Pairing a minibinder with a strand of a DUF3168 protein

How does a small protein grip a beta strand on which acids sit beside greasy side chains? This site on a DUF3168 domain-containing protein presents backbone groups that need hydrogen bonds, valines and an isoleucine that favor burial, and carboxylates that are costly to take out of water.

The target sequence: MSIKELIFQTISDMELNIPVSYGFSDDTDFPKIVYFHVHTTEKRLSDKRKIKHHVYQLNFYDLVPHDLDSSEILQKIQNSLDDTKLNTGSWQEVIDVDADRKETQFMYFLEIYS

The starting minibinder, 75 residues long: GQRLFSTDGARFLQSPDRIIRVRITADEAREVLAGVPNVEVTVNEDPDGRVLINAYAPNDDDARELLRRIQALPR

Predicted starting complex, target first:
């Protein structure tokens, strides 16, 4: 199972009833999850052995704010990923404001390391 | 997804940044950002004359003030 497939399967198995997409989403409904590959690094262990480290990013989008310390849904997502062979960073918050429509979207992103 | 960049090397050891993102005119950006001392800003100008503001607001008071100013802009 590839890292891309592992992330998708891990989130899907949570049964959050939240759409999950790779790369981009045309979905207009919230909340929604989008994840994508950021980069890959190789580490040489010896002359004949190399390992790959992949970095992915997962974005959780919503119309309401979530507390980075206490949000049940953000904690469940991170914990489910950490229960696999993956490791996660810390959640970060982006507040995206449409000044013309006076509308705000909240994006929470998490780096995922293999 | 969007990846925001900081040029300060010390920020690699601290990544709790809250980012406020808005697309407004340059005049509006000047008004919104005036006198908010602890905010780092990346500005990208669009061909239509609006600017994309990515404001790094590490403390809650500055973040709330920026949001209040953006929401108060005349429309």
């Amino acid at each position: 199972m590839s890292i891309k497939e592992l992330i998708f399967q891990t989130i899907s198995d949570m049964e959050l009833n939240i759409p999950v997409s790779y790369g981009f989403s045309d979905d207009t409904d919230f909340p929604k999850i989008v994840y994508f590959h950021v980069h890959t690094t190789e580490k040489r262990l010896s002359d004949k052995r190399k390992i790959k480290h992949h970095v992915y990013q997962l974005n959780f989008y919503d119309l309401v704010p979530h507390d980075l310390d206490s949000s049940e849904i953000l904690q469940k997502i991170q914990n489910s990923l950490d229960d696999t062979k993956l490791n996660t960073g810390s959640w970060q918050e982006v507040i995206d404001v449409d000044a013309d429509r006076k509308e705000t979207q909240f994006m929470y992103f998490l780096e995922i390391y293999s | 997804g969007q990846r925001l960049f900081s040029t300060d090397g010390a920020r690699f050891l601290q990544s709790p940044d809250r980012i406020i993102r808005v697309r407004i005119t340059a005049d509006e950006a000047r008004e919104v950002l005036a006198g908010v001392p602890n905010v780092e800003v990346t500005v990208n100008e669009d061909p239509d004359g609006r600017v994309l503001i990515n404001a790094y607001a590490p403390n809650d008071d500055d973040a709330r003030e920026l949001l209040r100013r953006i929401q108060a802009l005349p429309r």

Every structure and binding outcome here is computed, and none is measured.

At the start, the binder's first strand pairs with the backbone of target Glu93, Ile95 and Val97, while its second helix and tail reach target Lys102. Each mutant is made from the best design so far, the incumbent, and compared with it.

What does I19F do in the first strand?

Prediction: The effect is strongly negative. Binder Ile19 hydrogen-bonds through its backbone to target Glu93 and Ile95 and rests against Val94. Phenylalanine yields no reliable complex, perhaps because its ring crowds the paired strands.

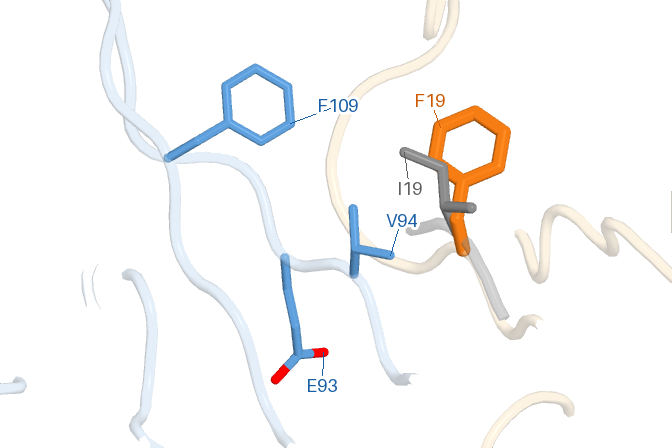
I19F beside target Glu93, Val94 and Phe109, with the old side chain gray, the new one orange and target residues blue. Here and below, any dashes link polar atoms that lie close in one sampled model; a bond that most other predictions lack is treated as absent in the text.

How does L73I, in the tail, fare?

Prediction: Affinity is expected to be higher, and this mutant becomes the incumbent. Either residue makes a backbone hydrogen bond to target Lys102. The binder shifts, but that unchanged contact does not explain the gain.

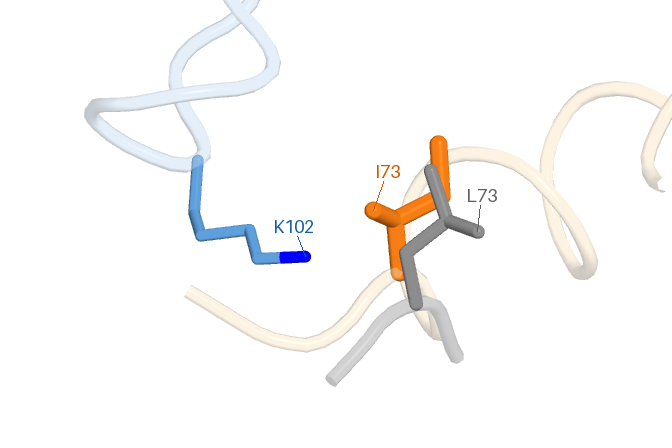
L73I near target Lys102, with the old binder superimposed on the new placement.

What follows from D17R+I19T in the first strand?

Prediction: The pair makes a better predicted binder and is carried forward. Binder Asp17 has a backbone hydrogen bond to target Gln92, whereas Arg17 lies against target Leu68, forms a salt bridge with Asp69 and pairs with the Glu93 backbone. Binder Thr19 gives up isoleucine's packing with target Gln92 and Phe109, keeps Val94 and Ile95, and adds backbone pairing with Glu93. As the binder moves, its Pro16 bonds to target Gln92. A positive charge plausibly suits the acidic loop, though neither mutation is tested alone.

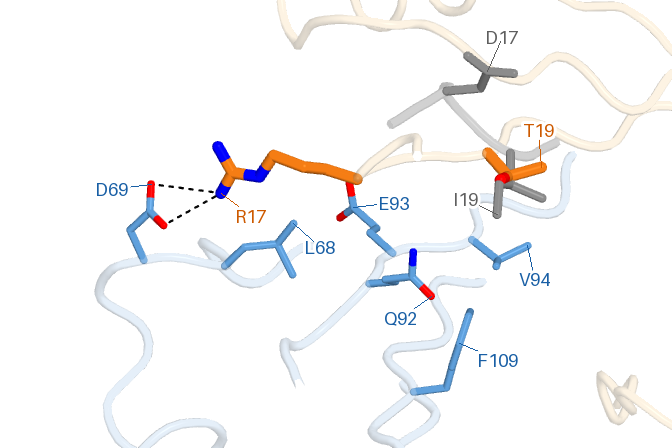
D17R+I19T among target Leu68, Asp69, Gln92, Glu93, Val94 and Phe109.

Does the loop mutation L13K matter?

Prediction: Modelled affinity is about the same, so the incumbent stays. Neither side chain keeps in contact with the target. The binder resettles, its Arg21 gaining a salt bridge to target Asp96 as its Pro16 loses the bond to Gln92.

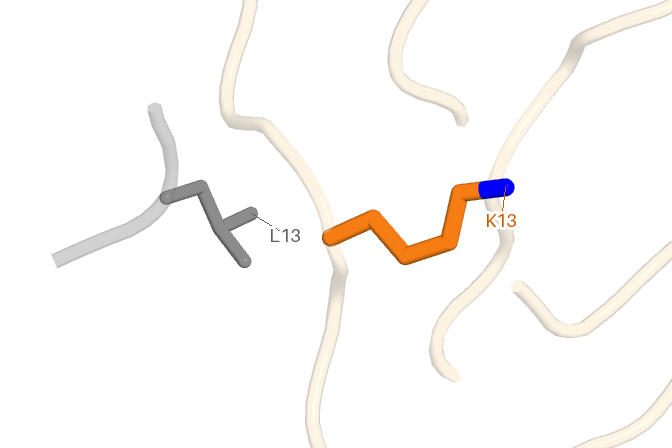
L13K, with the old binder superimposed on the new placement and no target residue near enough to draw.

What about R21F, farther along the first strand?

Prediction: It is expected to destabilize the complex severely. Binder Arg21 lies against target Val94 and Asp96 and pairs with the backbone of Ile95 and Val97. With phenylalanine, the binder cannot be placed convincingly. A rigid ring may fit poorly beside the acid.

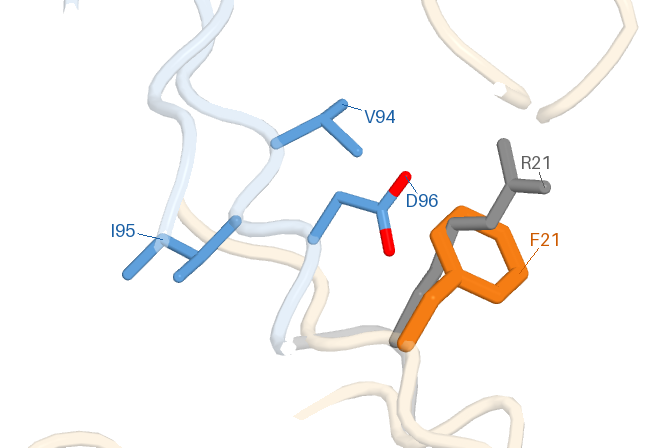
R21F beside target Val94, Ile95 and Asp96.

Where does Q71L, in the second helix, lead?

Prediction: The effect is positive, and the mutation is kept. Binder Gln71 only grazes target Lys102 and Thr104, while Leu71 nestles against Lys102 and makes a backbone hydrogen bond to it. Leucine probably suits the hydrocarbon stem of that lysine. The binder also shifts, restoring the salt bridge from its Arg21 to target Asp96.

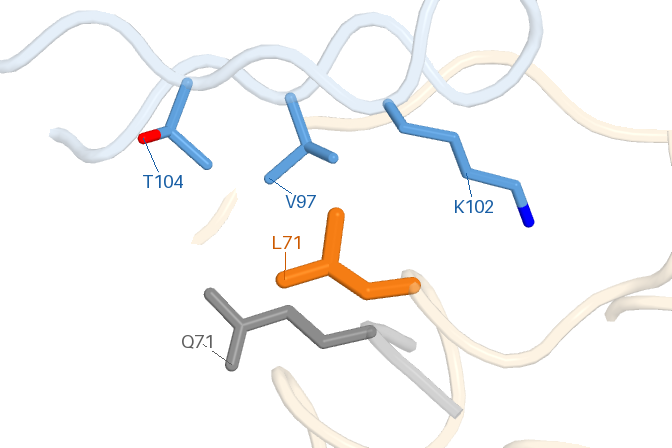
Q71L near target Val97, Lys102 and Thr104.

Suppose the first strand and second helix change together, as in I20N+I70V?

Prediction: Computed affinity is far lower, with no dependable bound structure. In the incumbent, Ile20 covers target Ile95 and Ile70 covers target Val97. A polar replacement and a shorter one may erode this hydrophobic patch, but their shares cannot be separated.

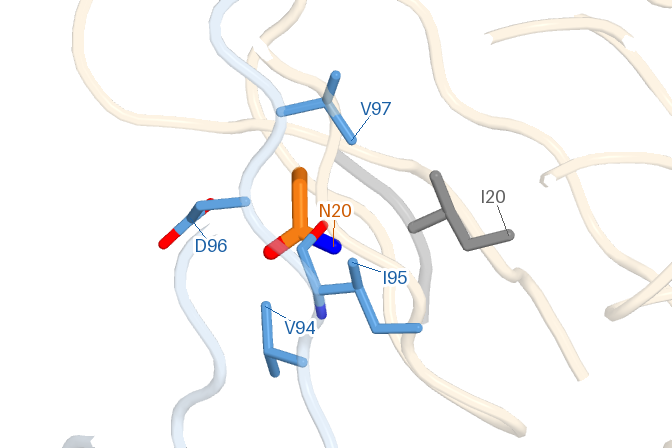
I20N overlaid on the earlier complex, beside target Val94, Ile95, Asp96 and Val97.

How does the first strand respond to R18M+R21E?

Prediction: This is a much poorer predicted binder, with no clear docking position. Binder Arg18 and Arg21 form salt bridges with target Glu93 and Asp96, respectively. Both positive charges disappear, and the new glutamate may also repel Asp96.

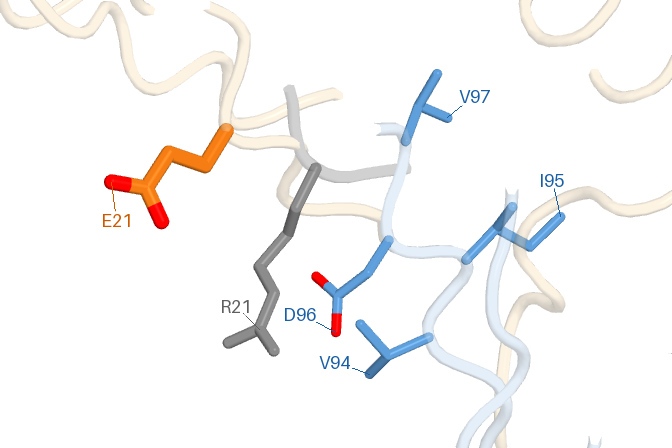
R21E overlaid on the earlier complex, beside target Val94, Ile95, Asp96 and Val97.

And R21V alone?

Prediction: The effect is large and negative. Valine generally favors strands, but it cannot replace the salt bridge from binder Arg21 to target Asp96 and may cover Val94 less well. No trustworthy complex emerges to show which matters.

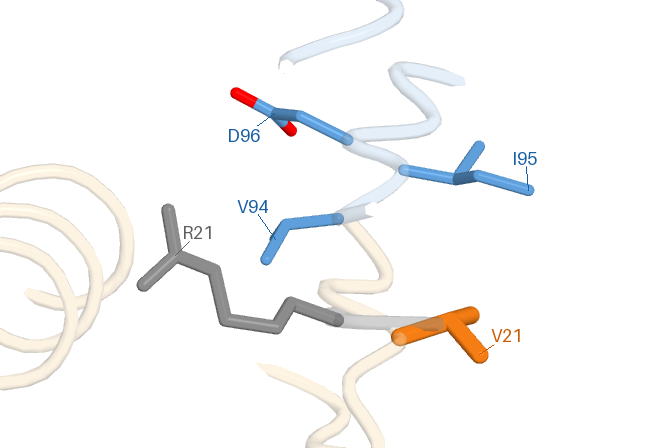
R21V beside target Val94, Ile95 and Asp96.

What does R18K do in the same strand?

Prediction: Expected affinity is lower. Binder Lys18 keeps the salt bridge to target Glu93 but lacks arginine's packing against Ile95. Binder Ile20 also loses Ile95, although Thr19 gains contact with target Val94. Keeping the charge is apparently not enough.

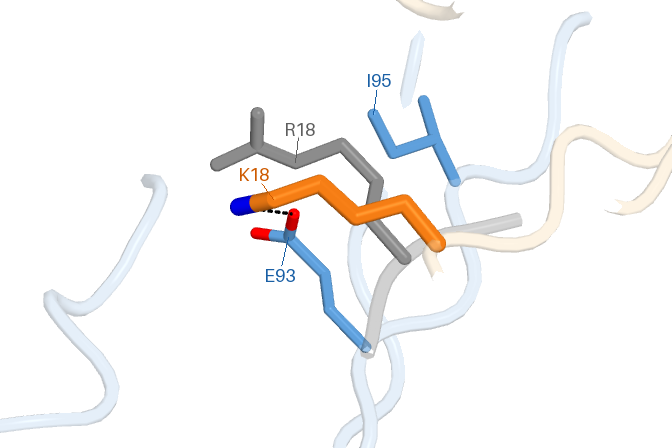
R18K next to target Glu93 and Ile95.

What comes of V22I+R75Q, in the first strand and tail?

Prediction: The pair is expected to destabilize the complex greatly, and the binder's placement becomes uncertain. Binder Val22 sits against target Val97, while binder Arg75 lies along target Ala99, Asp100 and Lys102 and pairs its charge with Asp100. Added bulk, lost charge or both could be responsible.

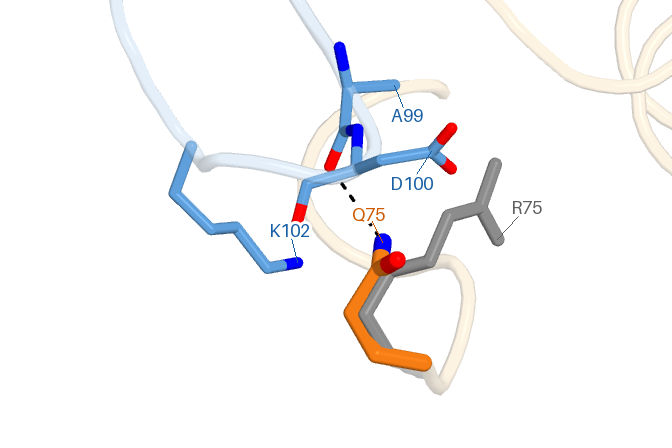
R75Q near target Ala99, Asp100 and Lys102.

Back in the first strand, how does R18S compare?

Prediction: Modelled affinity is higher, giving a new incumbent. Binder Ser18 touches and hydrogen-bonds to target Glu93, replacing arginine's salt bridge there and its packing with Ile95. A short polar group seems to suit this acid. Elsewhere, binder Leu71 reaches target Thr104, and binder Asp60 approaches the like charge of target Asp67.

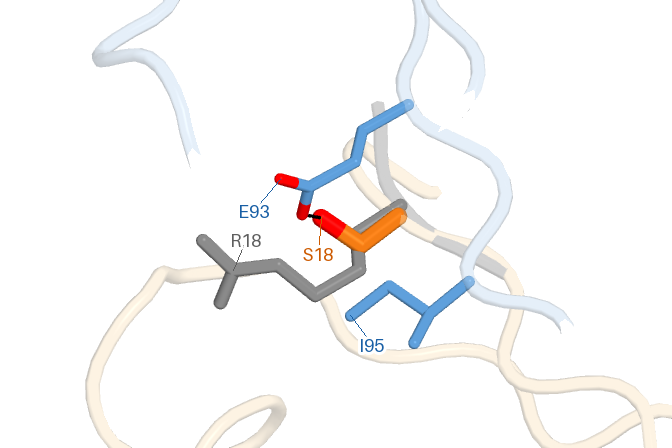
R18S next to target Glu93 and Ile95.

What happens with Q14P+I73L, in a loop and the tail?

Prediction: The effect is positive, and both mutations go forward. Neither Gln14 nor Pro14 of the binder holds a target contact, and the restored Leu73 keeps the backbone bond to target Lys102. Binder Ile70 loses contact with target Val97. Proline might stiffen the loop, but the contacts leave the gain unexplained.

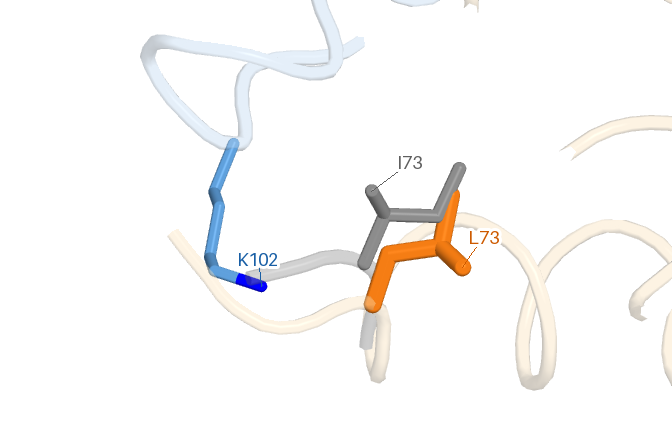
I73L near target Lys102.

Which way does S18A go?

Prediction: It gives a poorer predicted binder. Binder Ala18 still touches target Glu93 but has no hydroxyl to bond with it. Backbone bonds from binder Pro16 to target Gln92 and from binder Arg17 to target Glu93 also vanish, though binder Ile70 regains Val97. The hydroxyl may therefore anchor this end of the strand.

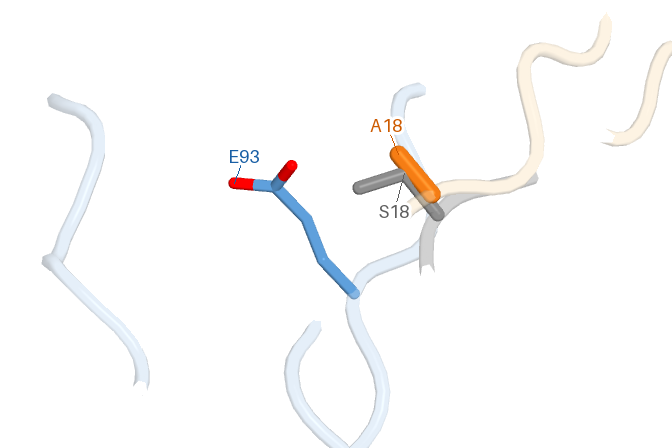
S18A next to target Glu93.

What of Q2E+I24W, near the amino terminus and in the first strand?

Prediction: Computed affinity is much lower, and no credible complex results. Binder Gln2 has no lasting target contact, and binder Ile24 only brushes target Ala99. Tryptophan might disturb the binder's fold, but such sparse contacts cannot establish a cause.

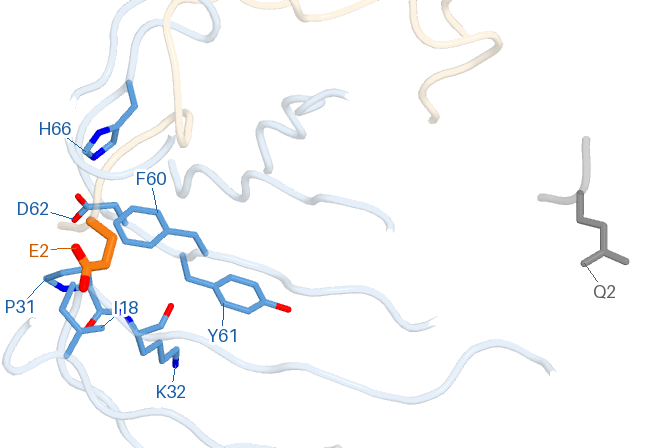
Q2E overlaid on the earlier complex, with target Ile18, Pro31, Lys32, Phe60, Tyr61, Asp62 and His66.

How does F5R+R17D, in a loop and the first strand, turn out?

Prediction: The effect is sharply negative. Binder position 5 has no steady partner either way. Binder Asp17 merely skims target Glu93, losing arginine's backbone pairing there and its contacts with Leu68 and Asp69. The binder shifts, releasing target Gln92 and Thr104, moving away from Asp67 and returning its Ile70 to Val97. Charge reversal near the acidic loop is a likely cause, though F5R may contribute.

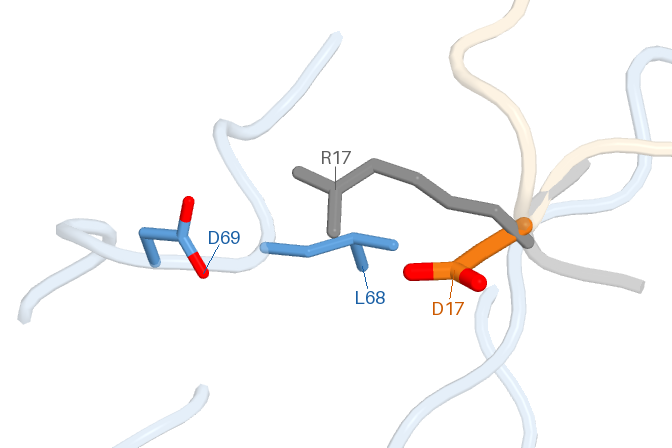
R17D near target Leu68 and Asp69.

What does R21I do in the first strand?

Prediction: Expected affinity is essentially unchanged, and the incumbent stays. The binder shifts, and its Ile21 retains arginine's packing with target Val94 and backbone bonds to Ile95 and Val97, without the Asp96 salt bridge. That bridge thus appears dispensable here. Valine's very different result could reflect its smaller size or the earlier design in which it is tested.

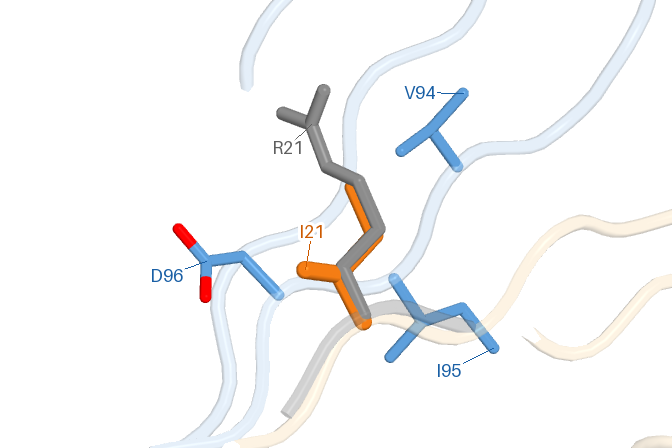
R21I beside target Val94, Ile95 and Asp96.

The best design overall carries Q14P+D17R+R18S+I19T+Q71L, with position 73 back at leucine. It is a far better predicted binder than the start, and its interface is modelled with confidence.

Its sequence: GQRLFSTDGARFLPSPRSTIRVRITADEAREVLAGVPNVEVTVNEDPDGRVLINAYAPNDDDARELLRRILALPR

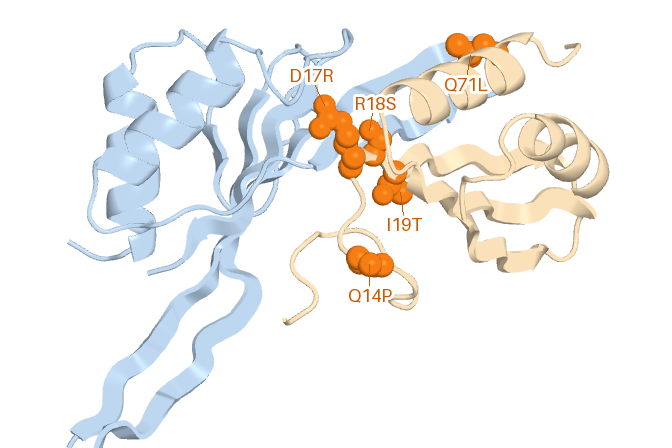
The final complex, with the target pale blue, the binder pale orange and side chains that differ from the start as orange spheres.

What, then, does this target want? The predictions favor a binder strand, at positions 17 to 22, that pairs with the backbone of target Glu93, Ile95 and Val97. Along it they favor arginine at 17 toward target Asp69, a small hydrogen-bond donor at 18, compact threonine at 19, and aliphatic residues at 20 and 22 over target Ile95 and Val97. Position 21 accepts arginine or isoleucine. Beyond the strand, the favored design sets its Leu71 and the backbone of its Leu73 against target Lys102, and its Arg50 and Arg75 against target Asp100.

The predictions disfavor phenylalanine at binder positions 19 and 21, valine at 21, and lysine or alanine at 18. With less certainty, because these mutations come in pairs, they also argue against acids at 17 or 21, a polar residue at 20, extra bulk at 22 or 24, and removing the charge at 75.